Q: The target is GADD45 gamma, a growth arrest and DNA damage-inducible protein: MTLEEIHSQETVTESTNRMQSARKALNELLLSAQRQSCLTAGVYESAKVMNIDPDNVTFCVLAADEEDEGDIALQIHFTLIQAFCCENDIDIVRVNNIQKLAEIIGANEDSGEPQDLHCILITNPNENSCKDPALEKLSLFCEESRNVNDWVPTITLPE

The starting binder is a nanobody: QVQLVETGGGSVQAGDSLTLSCAASERIPRLFGVGWYRQVPGKEREPVAALDVLFGITNYADSVEGRFTISRDNAKNTMYLRMSSLKPEDTAVYYCAAGAWTSSGRTYAYWGQGTQVTVSS

A model of the two together, with the target as the first chain:
């Protein structure tokens, strides 16, 4: 067993644990923010919040499915949102499964049209300088990803 | 339902200026962007200028940068293309376009019917 093989196995195990921790933290953050009315969903709605009150934005989630790859306007706006988050030190992740994301937050199709979940913002759910534990875990996940030049890491949602 | 109508086209000489206007029949819900395109018969419609109203970013085709300016008047639901130092190669039908979001996160564009701009040498 070579040094590279040992390092590779450690890296795989650490990556798996890191991903599981990120999934749990994302789930907890989304539910907490939703209950506190600190969750904004939709590309249009999120862009307005970012331009009006960027200092209160603490986290950003971009979600897309395979059909979205062909939507040029969506892809342009994802690029603009990512650049905005980077410029304003807002942690950002991708999620690979919109349907699973909708299940997590309990999005209902009231009034006949589904809600836009391509972009979700979390605003400051606690103003007492105390950090939300789930947000702290996700912030660390994003920081670790930046150290390996993965500026918008993906959180994979299984099934 | 929403209609875009271009005005201000016409025939001018090289070096002249024109301002095109594009009026929307009503406010476009969830508007994210406006733009101008042009088409010469037998060729594909090409982008000229675009304004992303969510992020305030403008983009211009290389062939018009420095000569054309896109702008928007929110109160009048009207967007403009100010064209200066016009050249015969700017001769085309000019179309305005507006992009908007549906509540489900789809995007689509409204298009005007076009206005002719002819630049004589």

Where does it sit?

A: Its three binding loops, CDR1 to CDR3, cover target helices around Tyr44 and His77 and a loop around Pro114. Numbering is sequential along each chain, without an antibody scheme. Every structure and effect here is predicted; none comes from measurement.

Q: With the starting design as parent, is binding impaired by F32S plus W101I?

A: Yes, predicted binding is badly impaired. Binder Phe32 in CDR1 rests on target Ala73 and His77, while Trp101 in CDR3 covers target Val43, Tyr44, Leu74 and His77. Removing both aromatics probably costs packing, but the variant has no reliable pose to confirm it.

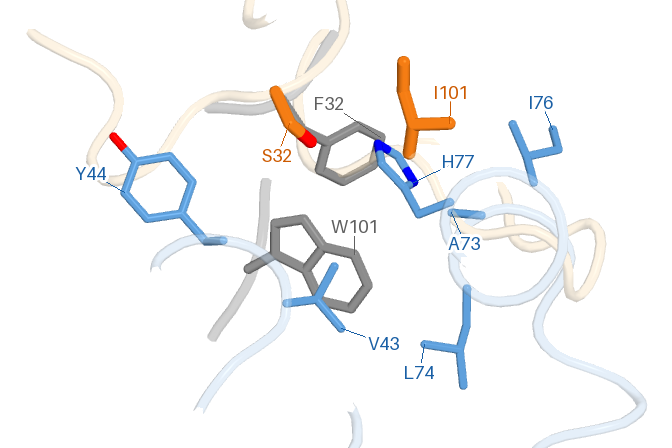
F32S and W101I on the parent's pose near target Tyr44 and His77, with old side chains gray, new ones orange and target residues blue. Only one of the repeated predictions is pictured each time, with dashes for its possible hydrogen bonds; the text goes by what most predictions agree on, which may be fewer bonds.

Q: Does the D52H, F55I variant outperform the parent?

A: No, it is predicted to underperform greatly. In CDR2, Asp52 hydrogen-bonds to target His77, and Phe55 nestles against target Ala47, His77, Leu80 and Ile81. The new contacts are uncertain, and either substitution could be responsible.

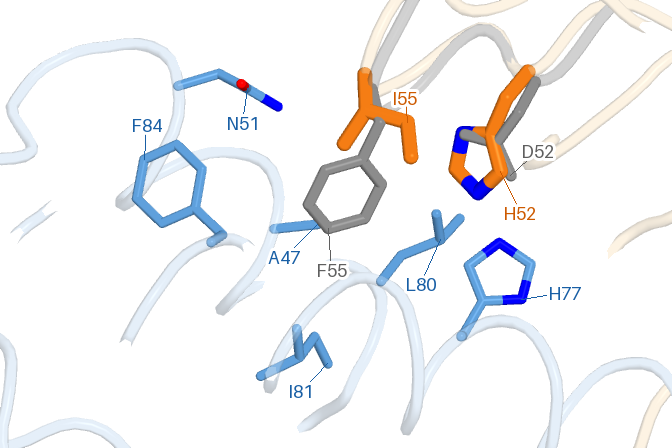
D52H and F55I on the parent's pose, near target His77, Leu80 and Ile81.

Q: Does F55Y alone strengthen or weaken the complex?

A: It weakens the modelled complex sharply. Tyrosine adds only a hydroxyl, so this largely nonpolar patch may lack room or a partner for it.

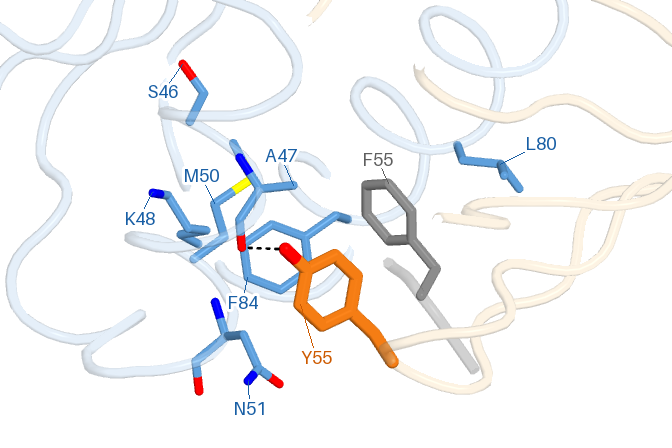
F55Y beside target Ala47, Met50, Asn51 and Leu80.

Q: Do L54A and S103D together impair binding?

A: Yes, severely, in the prediction. Binder Leu54 lies against target Tyr44 and Ala47, with a backbone hydrogen bond to Asn51. Binder Ser103 hydrogen-bonds to target Glu113 and, backbone to backbone, Asp116. Alanine offers less surface and aspartate may repel those acids, but the effects can't be separated.

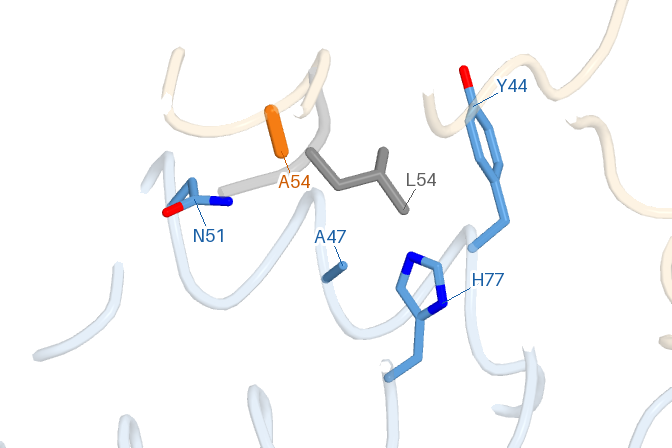
L54A on the parent's pose, near target Tyr44, Ala47 and Asn51.

Q: Is it correct that R30I outperforms the parent?

A: No, its predicted binding falls far short. Arg30 in CDR1 leans on target Tyr44 and forms a salt bridge with Glu45. Isoleucine cannot pair with that charge, which may explain the loss.

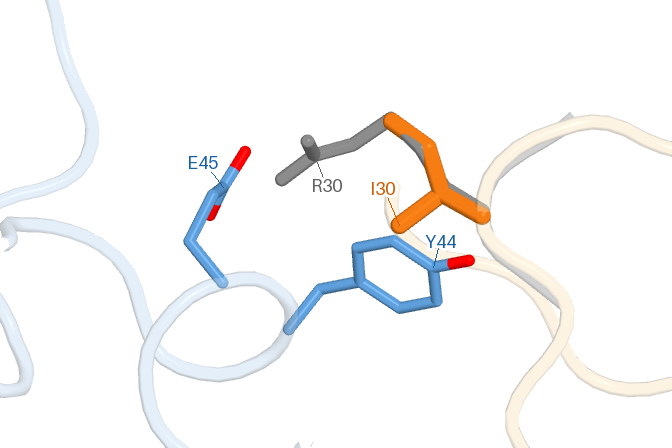
R30I on the parent's pose, beside target Tyr44 and Glu45.

Q: Do I57F and S104D strengthen or weaken the complex?

A: They are predicted to weaken it greatly. Binder Ile57 grazes target Leu80, and binder Ser104 sits against target Pro114. A bulky ring could crowd the helix, or the added charge could repel the acidic loop; no dependable pose settles it.

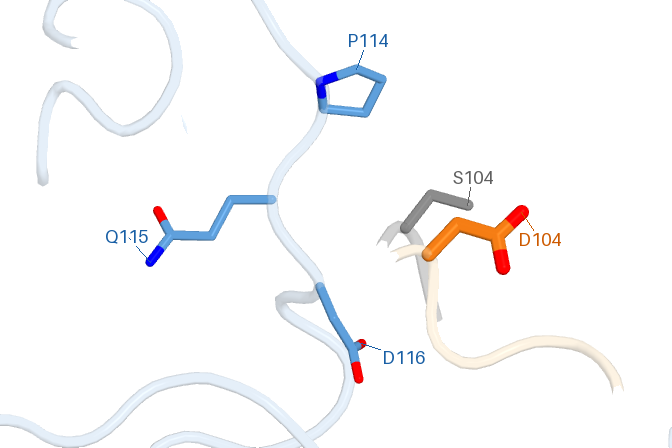
S104D beside target Pro114, Gln115 and Asp116.

Q: Is binding impaired by R30T with F55Y?

A: Yes, computed binding drops steeply. Threonine gives up the salt bridge to target Glu45, but F55Y is already damaging alone, so threonine's share is unknown.

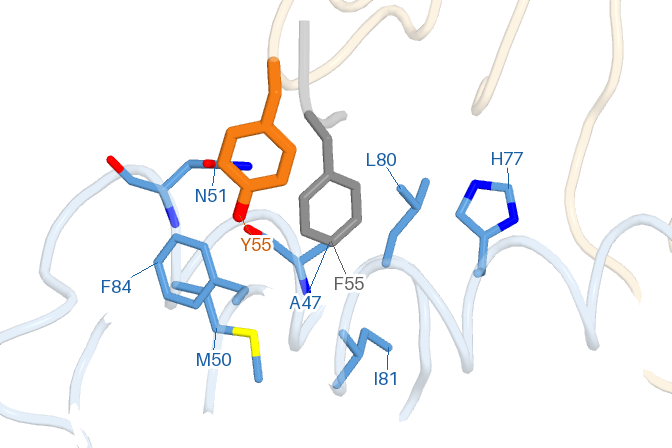
F55Y on the parent's pose, among target Ala47, His77, Leu80 and Ile81.

Q: Does L31S outperform the parent?

A: No, it is expected to bind far worse. Leu31 in CDR1 only brushes target Tyr44, so the contacts don't explain this. It might help shape its own loop.

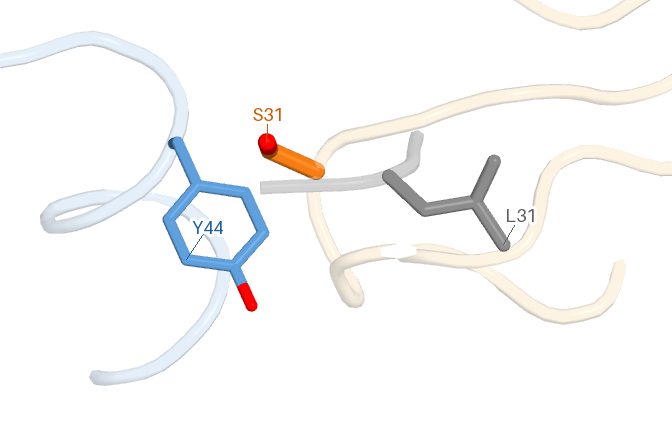
L31S on the parent's pose, beside target Tyr44.

Q: Is the complex stronger or weaker with L31Y and G105T?

A: Much weaker, as modelled. Like Leu31, binder Gly105 makes little contact, just skimming target Asp116 and His118. Larger side chains may distort either binder loop, though that is conjecture.

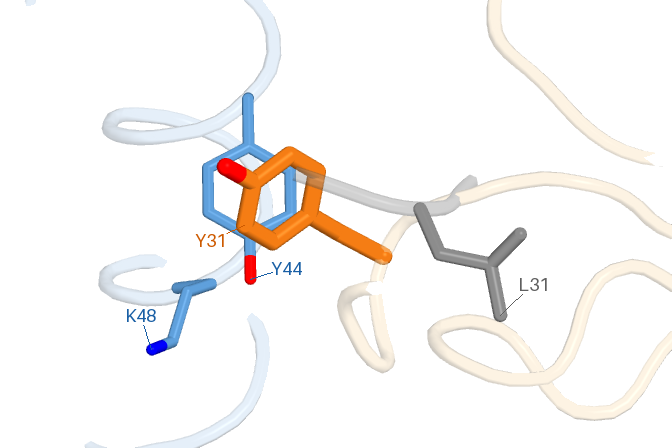
L31Y on the parent's pose, near target Tyr44 and Lys48.

Q: Does F55D impair binding?

A: Yes, the predicted loss is large. A small charged group replaces the ring against target Leu80 and Ile81, probably sacrificing packing while being costly to bury.

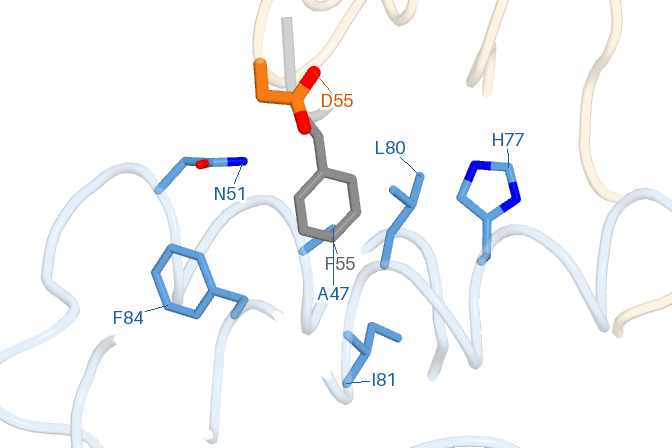
F55D on the parent's pose, near target Ala47, Leu80 and Ile81.

Q: Does the L54P variant bind better than the parent?

A: No, far worse, by prediction. Proline restricts the backbone and lacks leucine's reach, so it may disturb both the packing on target Tyr44 and Ala47 and the hydrogen bond to Asn51.

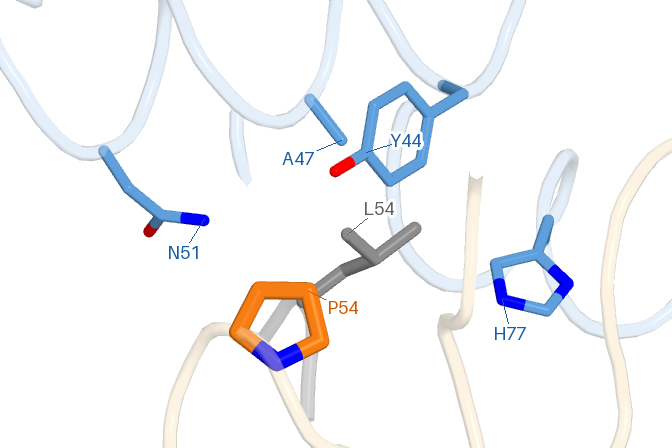
L54P on the parent's pose, beside target Tyr44, Ala47 and Asn51.

Q: Do F32H and L54V strengthen or weaken the complex?

A: They greatly weaken the predicted complex. Histidine brings polarity where phenylalanine meets target Ala73 and His77, and valine shortens the side chain facing target Tyr44. Either could matter.

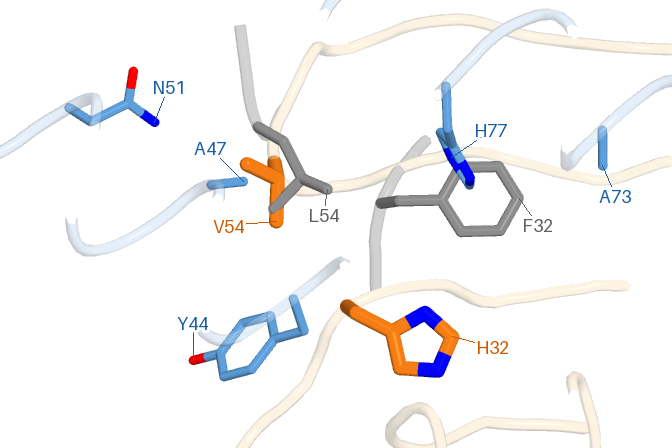
F32H and L54V near target Tyr44, Ala47, Ala73 and His77.

Q: Is binding impaired by F32E with S104T?

A: Yes, heavily, in the model. Glutamate puts a charge in place of the ring on target Ala73, and threonine adds a branch beside target Pro114. With no trustworthy pose, the cause stays open.

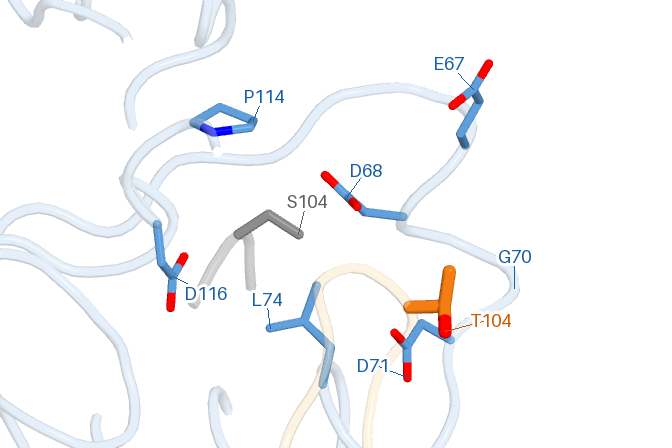
S104T on the parent's pose, near target Asp71, Pro114 and Asp116.

Q: Does F32H by itself outperform the parent?

A: No, its computed binding is far poorer. A ring alone is apparently insufficient: target Ala73 and His77 seem to favor the larger, less polar phenylalanine.

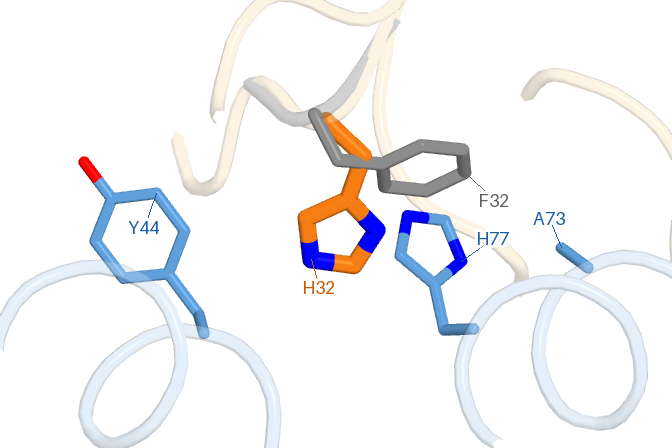
F32H on the parent's pose, beside target Tyr44, Ala73 and His77.

Q: Does S103R strengthen or weaken the complex?

A: It strengthens the predicted complex, and this variant becomes the parent. Arg103 in CDR3 keeps the backbone bond to target Asp116 but loses serine's hydrogen bond to Glu113. Elsewhere, binder Asp52 gains contact with target Leu80. A positive charge plausibly suits the acidic loop, although this model shows no salt bridge there.

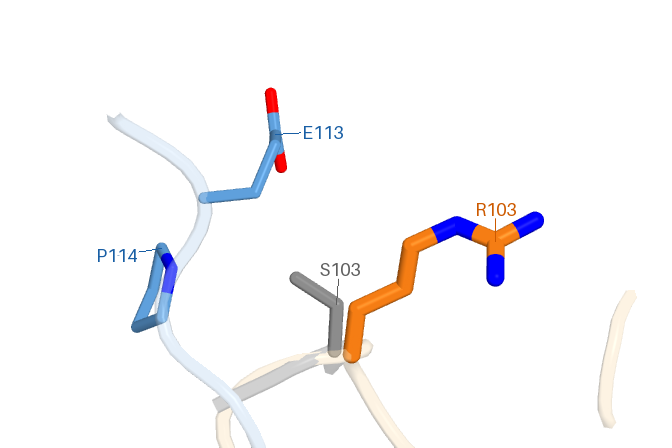
S103R beside target Glu113 and Pro114.

Q: Is this parent's binding impaired by F55L?

A: Yes, it is predicted to suffer badly. Here binder Phe55 touches target Phe84 as well as Ala47, His77, Leu80 and Ile81. Leucine is also hydrophobic, so the ring's size and flat shape probably matter.

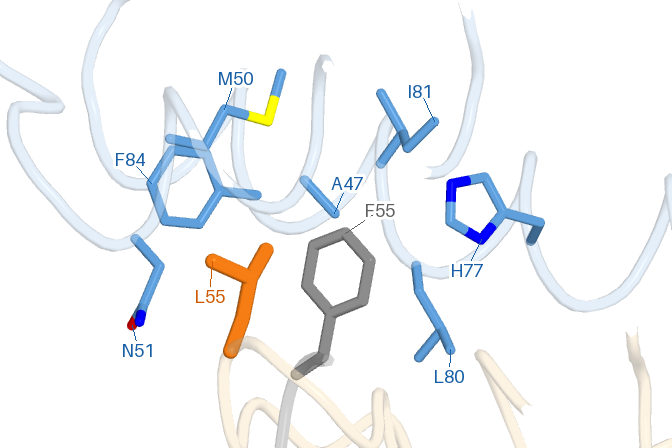
F55L among target Ala47, His77, Leu80, Ile81 and Phe84.

Q: Is it correct that W101Y with T107S outperforms the parent?

A: Correct, it is predicted to bind better, and both substitutions carry forward. Binder Tyr101 gives up tryptophan's packing on target Tyr44 and Leu74, keeps Val43 and His77, and adds a hydrogen bond to His77. Binder Ser107 trades threonine's contact with target Ala73 for backbone and side-chain hydrogen bonds to Asp71. Binder Ile57 replaces Asp52 against target Leu80, and binder Phe55 loses target Phe84. The new polar bonds may outweigh the lost packing, but neither substitution can be credited alone.

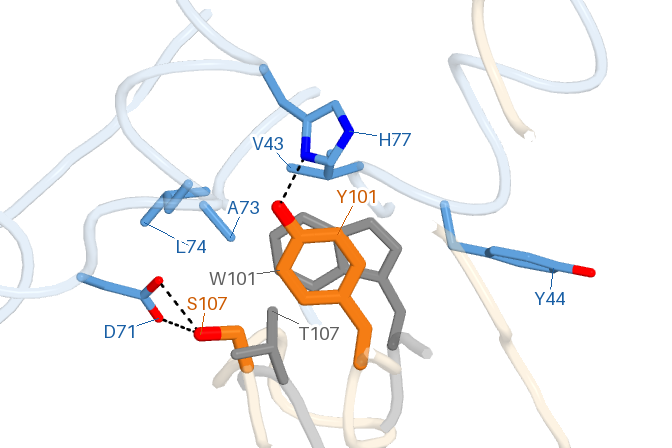
W101Y and T107S near target Val43, Asp71, Ala73 and His77.

Q: Does S104N strengthen or weaken that complex?

A: It weakens it greatly in the prediction, so the parent stays. Binder Ser104 fits against target Pro114, where asparagine may be too large, though its placement is uncertain.

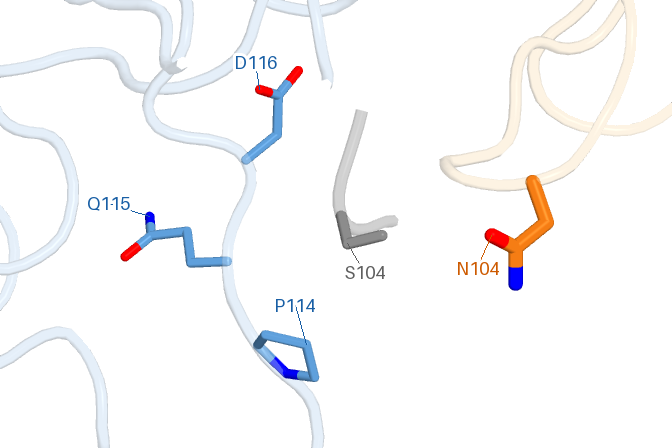
S104N on the parent's pose, beside target Pro114, Gln115 and Asp116.

Q: Which design is best overall?

A: The one carrying W101Y, S103R and T107S, which has a confidently modelled interface and is predicted to bind far better than the start: QVQLVETGGGSVQAGDSLTLSCAASERIPRLFGVGWYRQVPGKEREPVAALDVLFGITNYADSVEGRFTISRDNAKNTMYLRMSSLKPEDTAVYYCAAGAYTRSGRSYAYWGQGTQVTVSS

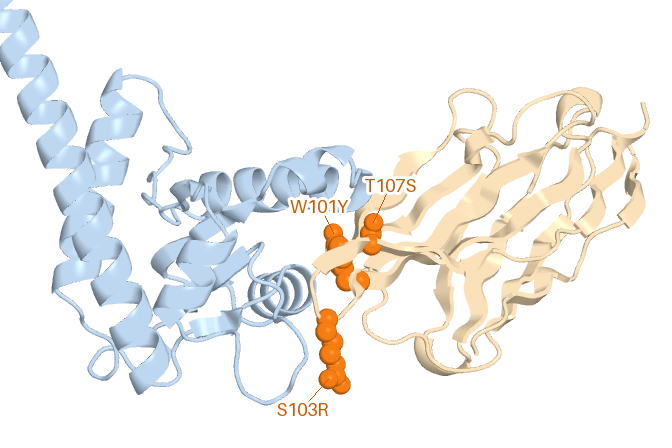
The whole final complex, with the target pale blue, the binder pale orange, and the W101Y, S103R and T107S side chains as orange spheres.

Q: What does this target want from a binder?

A: On the helices, the predictions favor hydrophobic packing from binder Phe32, Leu54 and Phe55 around target His77, with binder Ile57 on target Leu80. Polar partners complete that face: binder Arg30 for target Glu45, binder Asp52 and Tyr101 for target His77, and binder Ser107 for target Asp71. The gain from Tyr101 and Ser107 is supported only as a pair.

At the target's acidic loop, they favor a small serine at binder position 104 and arginine at 103, which does form a salt bridge with target Glu113 in the final model.

They argue against replacing binder Phe32 or Phe55, even with close relatives, and against losing Arg30's charge, putting proline at 54, enlarging Ser104, or treating Leu31 as dispensable because it makes so little contact.